# Side-chain substitutions in a minibinder against elongation factor P hydroxylase

A tryptophan, set beside a histidine in a helix, is the most distinctive residue of the site examined here on elongation factor P hydroxylase from Marinomonas. The binder is a helical protein of 73 residues. All structures and binding changes are computed predictions, not measurements.

Target sequence: MLTAKQLVEAFDACFQSNFNTLLVSGADEPLYVPATKTHPALLYFRLDYPSSALHEISHWCIAGEERRKLEDYGYWYEPDTRTEEQQRLFETVEVKPQAVECLFHWAAGMTFRVSVDNLALPEYDASVFERAVYEQVKRYLMSGLPQRAFTFSQYLLAMRCQDTDFNRYMNQQYENNCR

Starting binder: MTPRDILKAAVRFLRREVGVEPDREDLRKFRRAGWRSRLAVVYEIFDKLKRAYPEEYARFKERLLERAERENQ

Predicted complex (target, then binder):
Amino acid sequence: MLTAKQLVEAFDACFQSNFNTLLVSGADEPLYVPATKTHPALLYFRLDYPSSALHEISHWCIAGEERRKLEDYGYWYEPDTRTEEQQRLFETVEVKPQAVECLFHWAAGMTFRVSVDNLALPEYDASVFERAVYEQVKRYLMSGLPQRAFTFSQYLLAMRCQDTDFNRYMNQQYENNCR
Amino acid sequence: MTPRDILKAAVRFLRREVGVEPDREDLRKFRRAGWRSRLAVVYEIFDKLKRAYPEEYARFKERLLERAERENQ
Repeated sequence: MLTAKQLVEAFDACFQSNFNTLLVSGADEPLYVPATKTHPALLYFRLDYPSSALHEISHWCIAGEERRKLEDYGYWYEPDTRTEEQQRLFETVEVKPQAVECLFHWAAGMTFRVSVDNLALPEYDASVFERAVYEQVKRYLMSGLPQRAFTFSQYLLAMRCQDTDFNRYMNQQYENNCR
Repeated sequence: MTPRDILKAAVRFLRREVGVEPDREDLRKFRRAGWRSRLAVVYEIFDKLKRAYPEEYARFKERLLERAERENQ
């Protein structure tokens, strides 16, 4: 299982040069600050939690160039008061980011669970969302990940398991977790 | 489905089923939002549509969620 320090090192190795972006631990709340003339873009994650880092990185990997020019806040780990209707829309847009996050978790040697944290819906059944996320994981394994997501997940796996085939490893993880 | 896909569906709904143009300030706010804040802008727009066109919105929402479910199969 990779540590937060190793995830920071891996992110910077993958993306500092080509994307002028650094991963930064220790924030009280997630934050993205776009690059300026005086500093690179800074992707902050909460404290030193590896799962928090992977969550932020997954969203960053899906964010297009125009979105990466804008400051952004993430409150994924805070209680949320979304209505049931808003929760359904949230889940619709979260399928791809959380599918990427799932692959990052497996590459890092971590278990994965979908994120539905919503205090207004304490009895909420996430099974439909969970199935949608795992179907998207399957689609990524069949058709390919977004480029930054592939780069990072392959780098993470290589840090843990030299000589391991990425596709074979991830398909085994899928069979073990999504049967 | 992305927040942009959802907004495009809402714009189509407004033009074709309600017969009005989308609020230009809502579109601007969406373009300026970061990747996480874009969904919050969608929530604000949908709240306005729900209040202004409740019956049309209910049918639109059902179609939108059905499309999202089909795309996830």

Each step is compared with the parent sequence, meaning the best design so far.

## N72L

Binder Asn72, at the end of helix 4, lies against target Val95 and Ala132. In summary, N72L is a predicted improvement. The leucine instead meets target Arg88, Glu91 and Thr92, and binder Ile6 and Leu64 reach target Leu89 as other contacts lapse. A nonpolar side chain probably suits the carbon-rich parts of this target helix. N72L is carried forward.

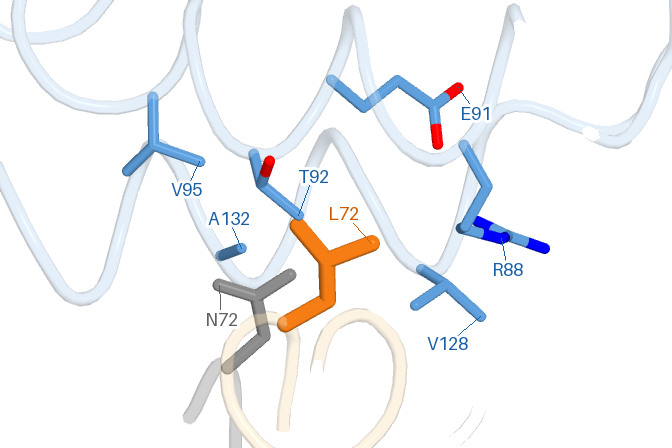
N72L, with the old binder overlaid on the new pose, shows the old side chain in gray, the new one in orange and target residues, including Arg88, Glu91 and Thr92, in blue. Dashes in these pictures mark polar contacts in a single prediction; the description keeps to bonds found in a majority of the models.

## W35F

Binder Trp35, in helix 3, contacts target Tyr32, His59, Trp60, Ala63, Arg67 and Arg68, and its backbone hydrogen-bonds to target Asp72. For W35F, the predicted binding verdict is unfavorable. Phenylalanine keeps these contacts except Arg68, suggesting that the smaller ring fills the pocket less completely.

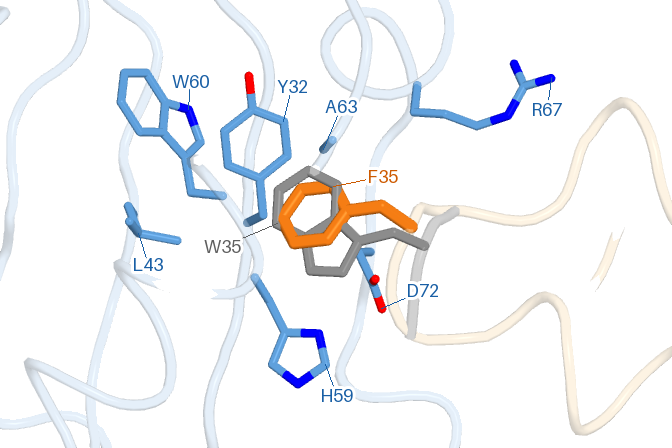
W35F is shown with target Tyr32, His59, Trp60 and Arg67.

## K61M

Binder Lys61, in helix 4, only grazes target Glu85. The modelled effect of K61M on binding is favorable. Methionine rests against Glu85, while binder Phe46 gains target Leu89 and binder Leu72 gains target Val128. Flexible nonpolar packing appears more useful here than a positive charge that forms no salt bridge. K61M joins the parent sequence.

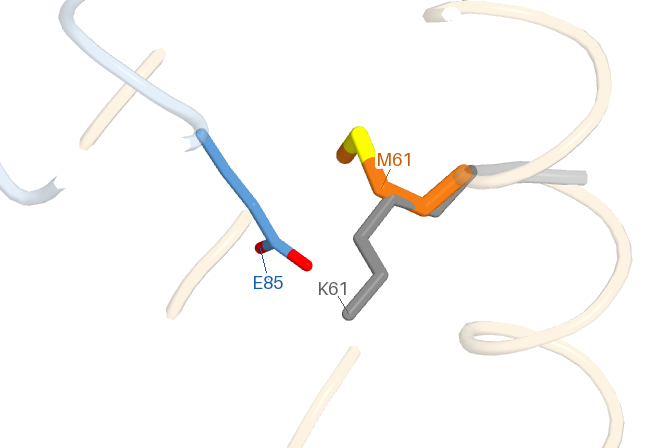
K61M is shown with target Glu85.

## W35L and Y43A

Binder Trp35 occupies the pocket around target Trp60. Binder Tyr43, also in helix 3, contacts target Arg82 and Gln86 and hydrogen-bonds to the Gln86 backbone. After W35L and Y43A, the binder is predicted to hold the target much more loosely than the parent sequence does. No reliable binding arrangement emerges. Removing two large aromatic groups plausibly costs too much buried surface, but their shares cannot be separated.

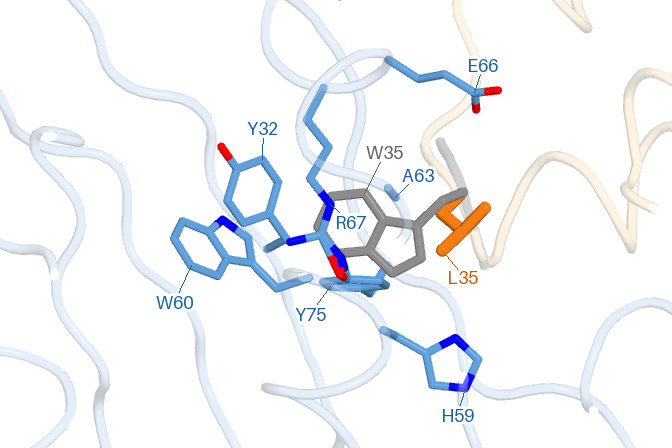
W35L is shown with target Tyr32, His59, Trp60 and Arg67.

## I6R

Binder Ile6, in helix 1, touches target Leu89. I6R amounts to a large predicted setback. The placement of the binder becomes uncertain, so new contacts cannot be assigned. A long, charged side chain may be hard to accommodate beside this hydrophobic residue.

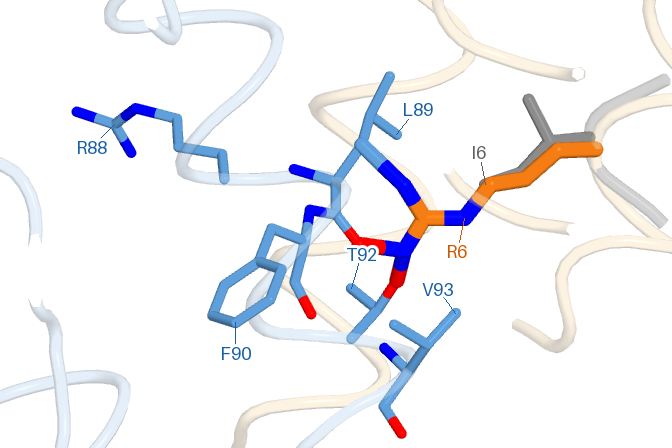
I6R is shown with target Leu89, Phe90 and Val93.

## Y43A and Y57F

Binder Tyr43 lies against target Arg82 and Gln86, while Tyr57 in helix 4 just brushes target Glu85. For this pair, the computed verdict is strongly unfavorable. Ala43 touches only target Phe90, Phe57 makes no consistent contact, and binder Met1 leaves target Thr92. Loss of the ring at position 43 is a plausible cause, although neither substitution is tested alone.

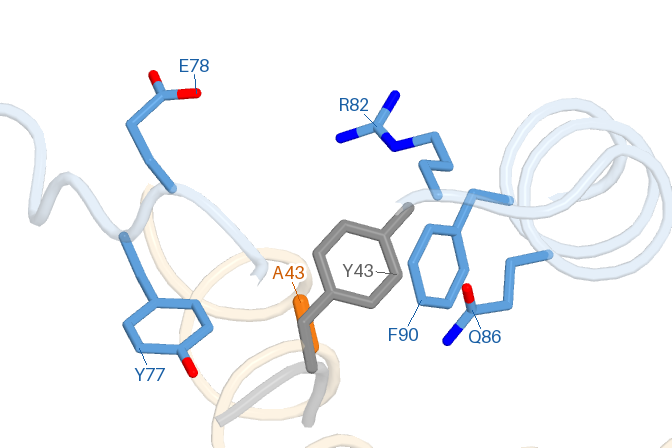
Y43A is shown with target Arg82, Gln86 and Phe90.

## L64M

Binder Leu64, in helix 4, sits against target Leu89. The predicted effect of L64M on binding is detrimental. Methionine retains the contact and binder Met61 joins it, but binder Ile6, Phe46 and Leu65 all lose Leu89. The branched shape of leucine may organize this hydrophobic cluster better.

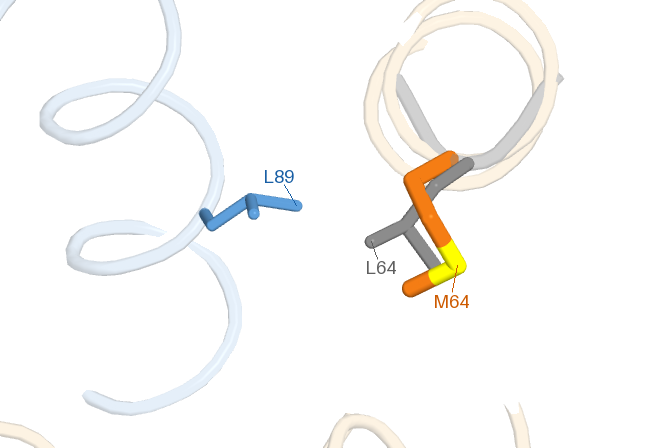
L64M is shown with target Leu89.

## M61H

Binder Met61 rests on target Glu85. After M61H, the modelled grip on the target is much looser than that of the parent sequence. Histidine still touches Glu85, but binder Phe46, Leu65 and Leu72 lose target Leu89, Arg88 and Val128, respectively. A rigid, polar ring seems to disturb the surrounding packing.

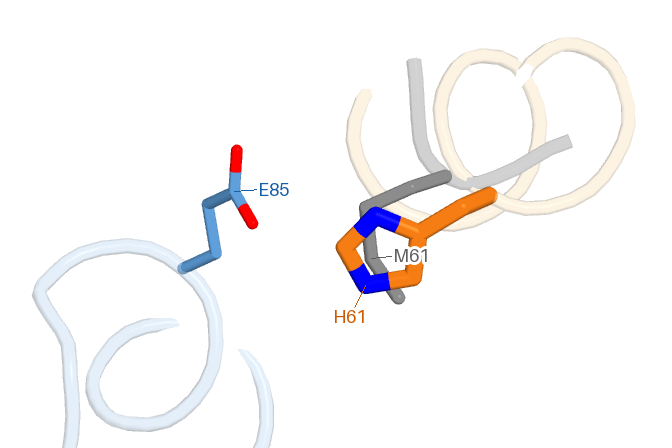
M61H is shown with target Glu85.

## L39I

Binder Leu39, in helix 3, contacts target Phe90 and Val93. In summary, L39I is a predicted setback. Isoleucine loses Phe90 and scarcely reaches Val93, although binder Trp35 adds a hydrogen bond to target Asp72. Branching next to the backbone probably leaves too little bulk at the tip.

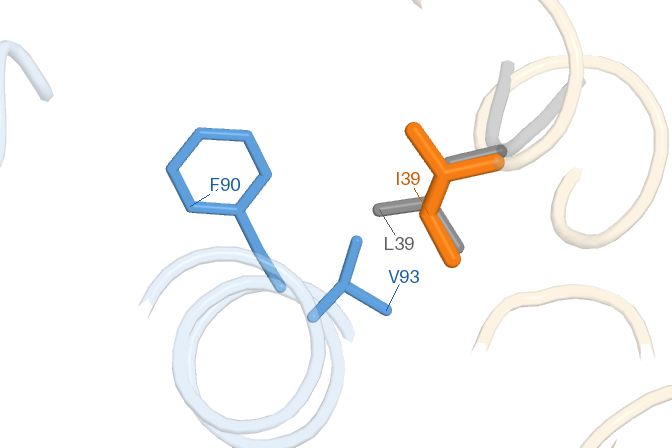
L39I is shown with target Phe90 and Val93.

## R36V and A68L

Binder Arg36, in helix 3, forms a salt bridge with target Glu56, touches target Pro30 and Asp72, and makes a backbone hydrogen bond to Asp72. Binder Ala68, in helix 4, lightly touches target Arg88, Leu89 and Thr92. Taking both substitutions together, the predicted verdict is strongly unfavorable. Val36 contacts only target Tyr77, while Leu68 rests on Thr92 and binder Leu64 loses Leu89. The missing polar bonds, crowding at position 68, or both could be responsible.

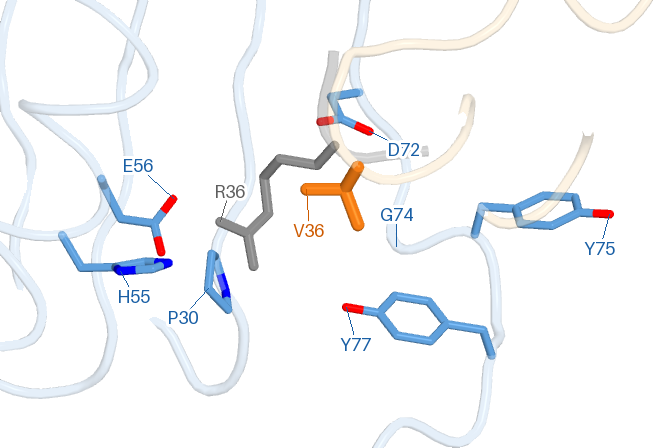
R36V is shown with target Pro30, Glu56, Asp72 and Tyr77.

## L39V

Binder Leu39 spans target Phe90 and Val93. The computed effect of L39V on binding is strongly detrimental. Valine keeps only Phe90, and nearby binder Arg36 and Ala40 shed contacts. Valine branches early like isoleucine and is shorter still, supporting the inference that this patch needs the reach of leucine.

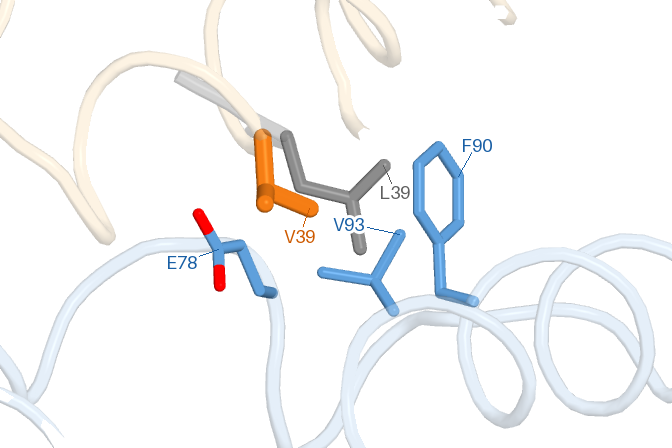
L39V is shown with target Phe90 and Val93.

## R36K and L64A

Binder Arg36 pairs with target Glu56 and touches target Pro30 and Asp72, while binder Leu64 covers target Leu89. After R36K and L64A, the binder is expected to hold on far more loosely than the parent sequence does. Lysine preserves the salt bridge and backbone hydrogen bond but trades its packing partners for target His59. Ala64 hardly reaches Leu89, which binder Phe46 and Leu65 also lose. A weakened Leu89 cluster would agree with L64M, but the lysine may contribute too.

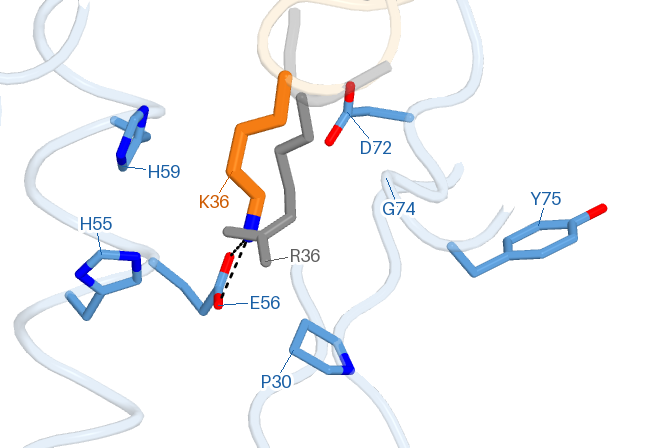
R36K is shown with target Pro30, Glu56, His59 and Asp72.

## Y57H

Binder Tyr57 makes only marginal contact with target Glu85. Y57H amounts to a predicted setback. Histidine finds no stable partner on the target, and binder Leu72 loses target Val128. These small contact changes do not clearly explain the result.

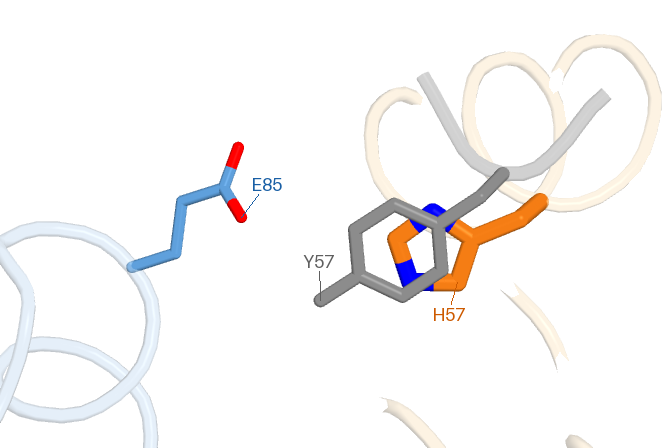
Y57H is shown with target Glu85.

## Y43H and M61N

Binder Tyr43 contacts target Arg82 and Gln86, and binder Met61 contacts target Glu85. For Y43H with M61N, the modelled verdict is strongly unfavorable. His43 keeps Gln86 and hydrogen-bonds to target Glu78, while Asn61 hydrogen-bonds to Glu85. However, His43 no longer touches Arg82, and binder Phe46 and Leu65 lose target Leu89 and Arg88. The new hydrogen bonds apparently do not repay the lost packing, though neither substitution is isolated.

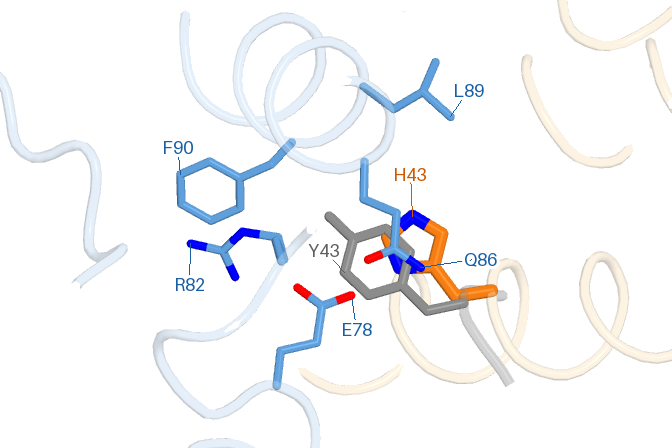
Y43H is shown with target Glu78, Arg82 and Gln86.

## L65E

Binder Leu65, in helix 4, lies across target Glu85, Arg88 and Leu89. The predicted effect of L65E on binding is strongly detrimental. Glutamate retains only Glu85, bringing two negative charges together. Repulsion, along with reduced packing, is the likely reason.

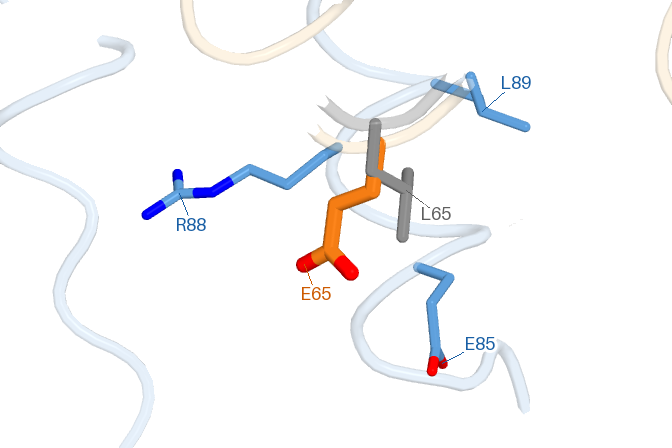
L65E is shown with target Glu85, Arg88 and Leu89.

## M1D

Binder Met1, in the N-terminal loop, rests on target Thr92. After M1D, the computed hold on the target is much looser than that of the parent sequence. Aspartate only skims target Arg67. Binder Thr2 takes up target Thr92 and Val93, while binder Leu72 loses target Glu91 and Thr92. A short, charged residue probably cannot replace the packing of methionine.

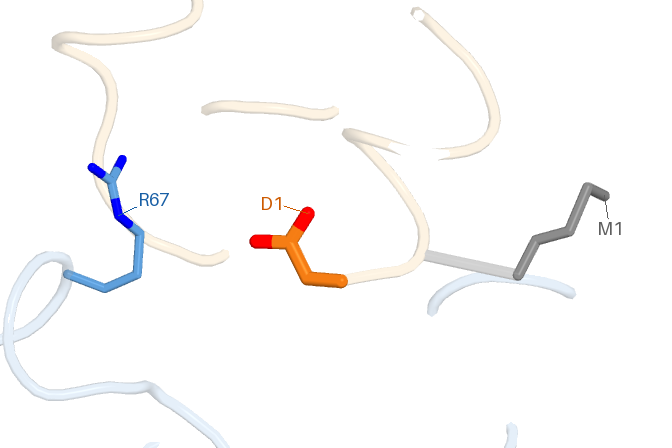
M1D is shown with target Arg67, with the old binder overlaid on the new pose.

## D47S

Binder Asp47, in helix 3, makes glancing contact with target Gln86. In summary, D47S is predicted to be a neutral change. Serine has no persistent target contact, suggesting that this position contributes little in this background. The parent sequence keeps Asp47.

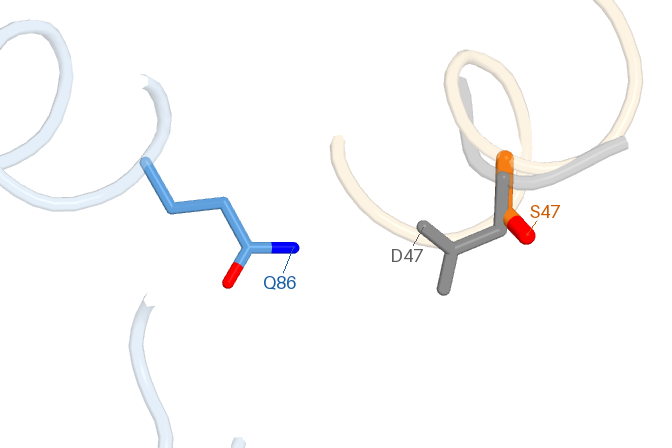
D47S is shown with target Gln86.

## Y43F and L65K

Binder Tyr43 contacts target Arg82 and Gln86 and hydrogen-bonds to the Gln86 backbone. Binder Leu65 touches target Glu85, Arg88 and Leu89. Looking at Y43F with L65K, the predicted binding verdict is favorable. Phe43 gives up the hydrogen bond but keeps both packing partners and adds target Tyr77 and Leu89. Lys65 lies along Glu85 and Arg88 and forms a salt bridge with target Glu84. Broader ring packing and complementary charge may both help, and neither can be credited alone. Both substitutions are carried forward.

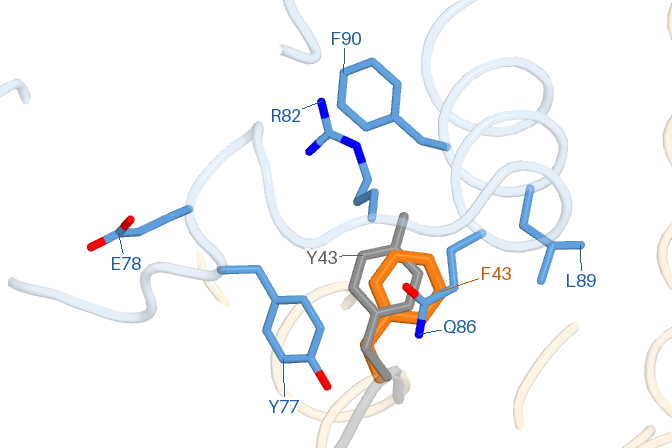
Y43F is shown with target Tyr77, Arg82, Gln86 and Leu89.

## The resulting design

The best design combines Y43F, K61M, L65K and N72L. It is predicted to bind far better than the starting binder, with a confidently modelled interface.

Final binder: MTPRDILKAAVRFLRREVGVEPDREDLRKFRRAGWRSRLAVVFEIFDKLKRAYPEEYARFMERLKERAERELQ

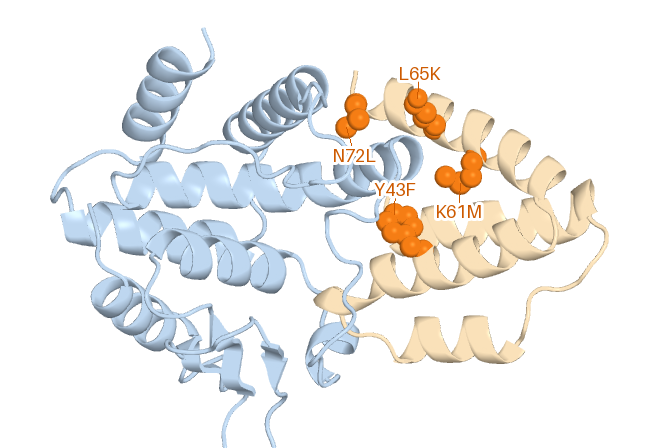
The final complex shows the target in pale blue, the binder in pale orange and the side chains that differ from the start as orange spheres.

## What the predictions favor

Binder helix 3 appears to anchor the interface. The predictions favor tryptophan at position 35 for the pocket around target Trp60, and leucine at 39 for target Phe90 and Val93. Arg36 facing target Glu56 and a large aromatic ring at 43 also seem worth keeping, although both are varied only in paired substitutions.

Along the target helix bearing Leu89, the predictions favor nonpolar packing from binder Met1, Ile6, Met61, Leu64 and Leu72. Lysine at binder position 65 appears to suit the acidic target Glu84 and Glu85. Tyrosine is preferred to histidine at 57, while 47 tolerates serine.

The changes to avoid are smaller side chains at binder position 35, early branching at 39, arginine at 6, aspartate at 1, histidine at 61 and negative charge at 65. Across these models, a new hydrogen bond does not appear to make up for the loss of well-fitted packing.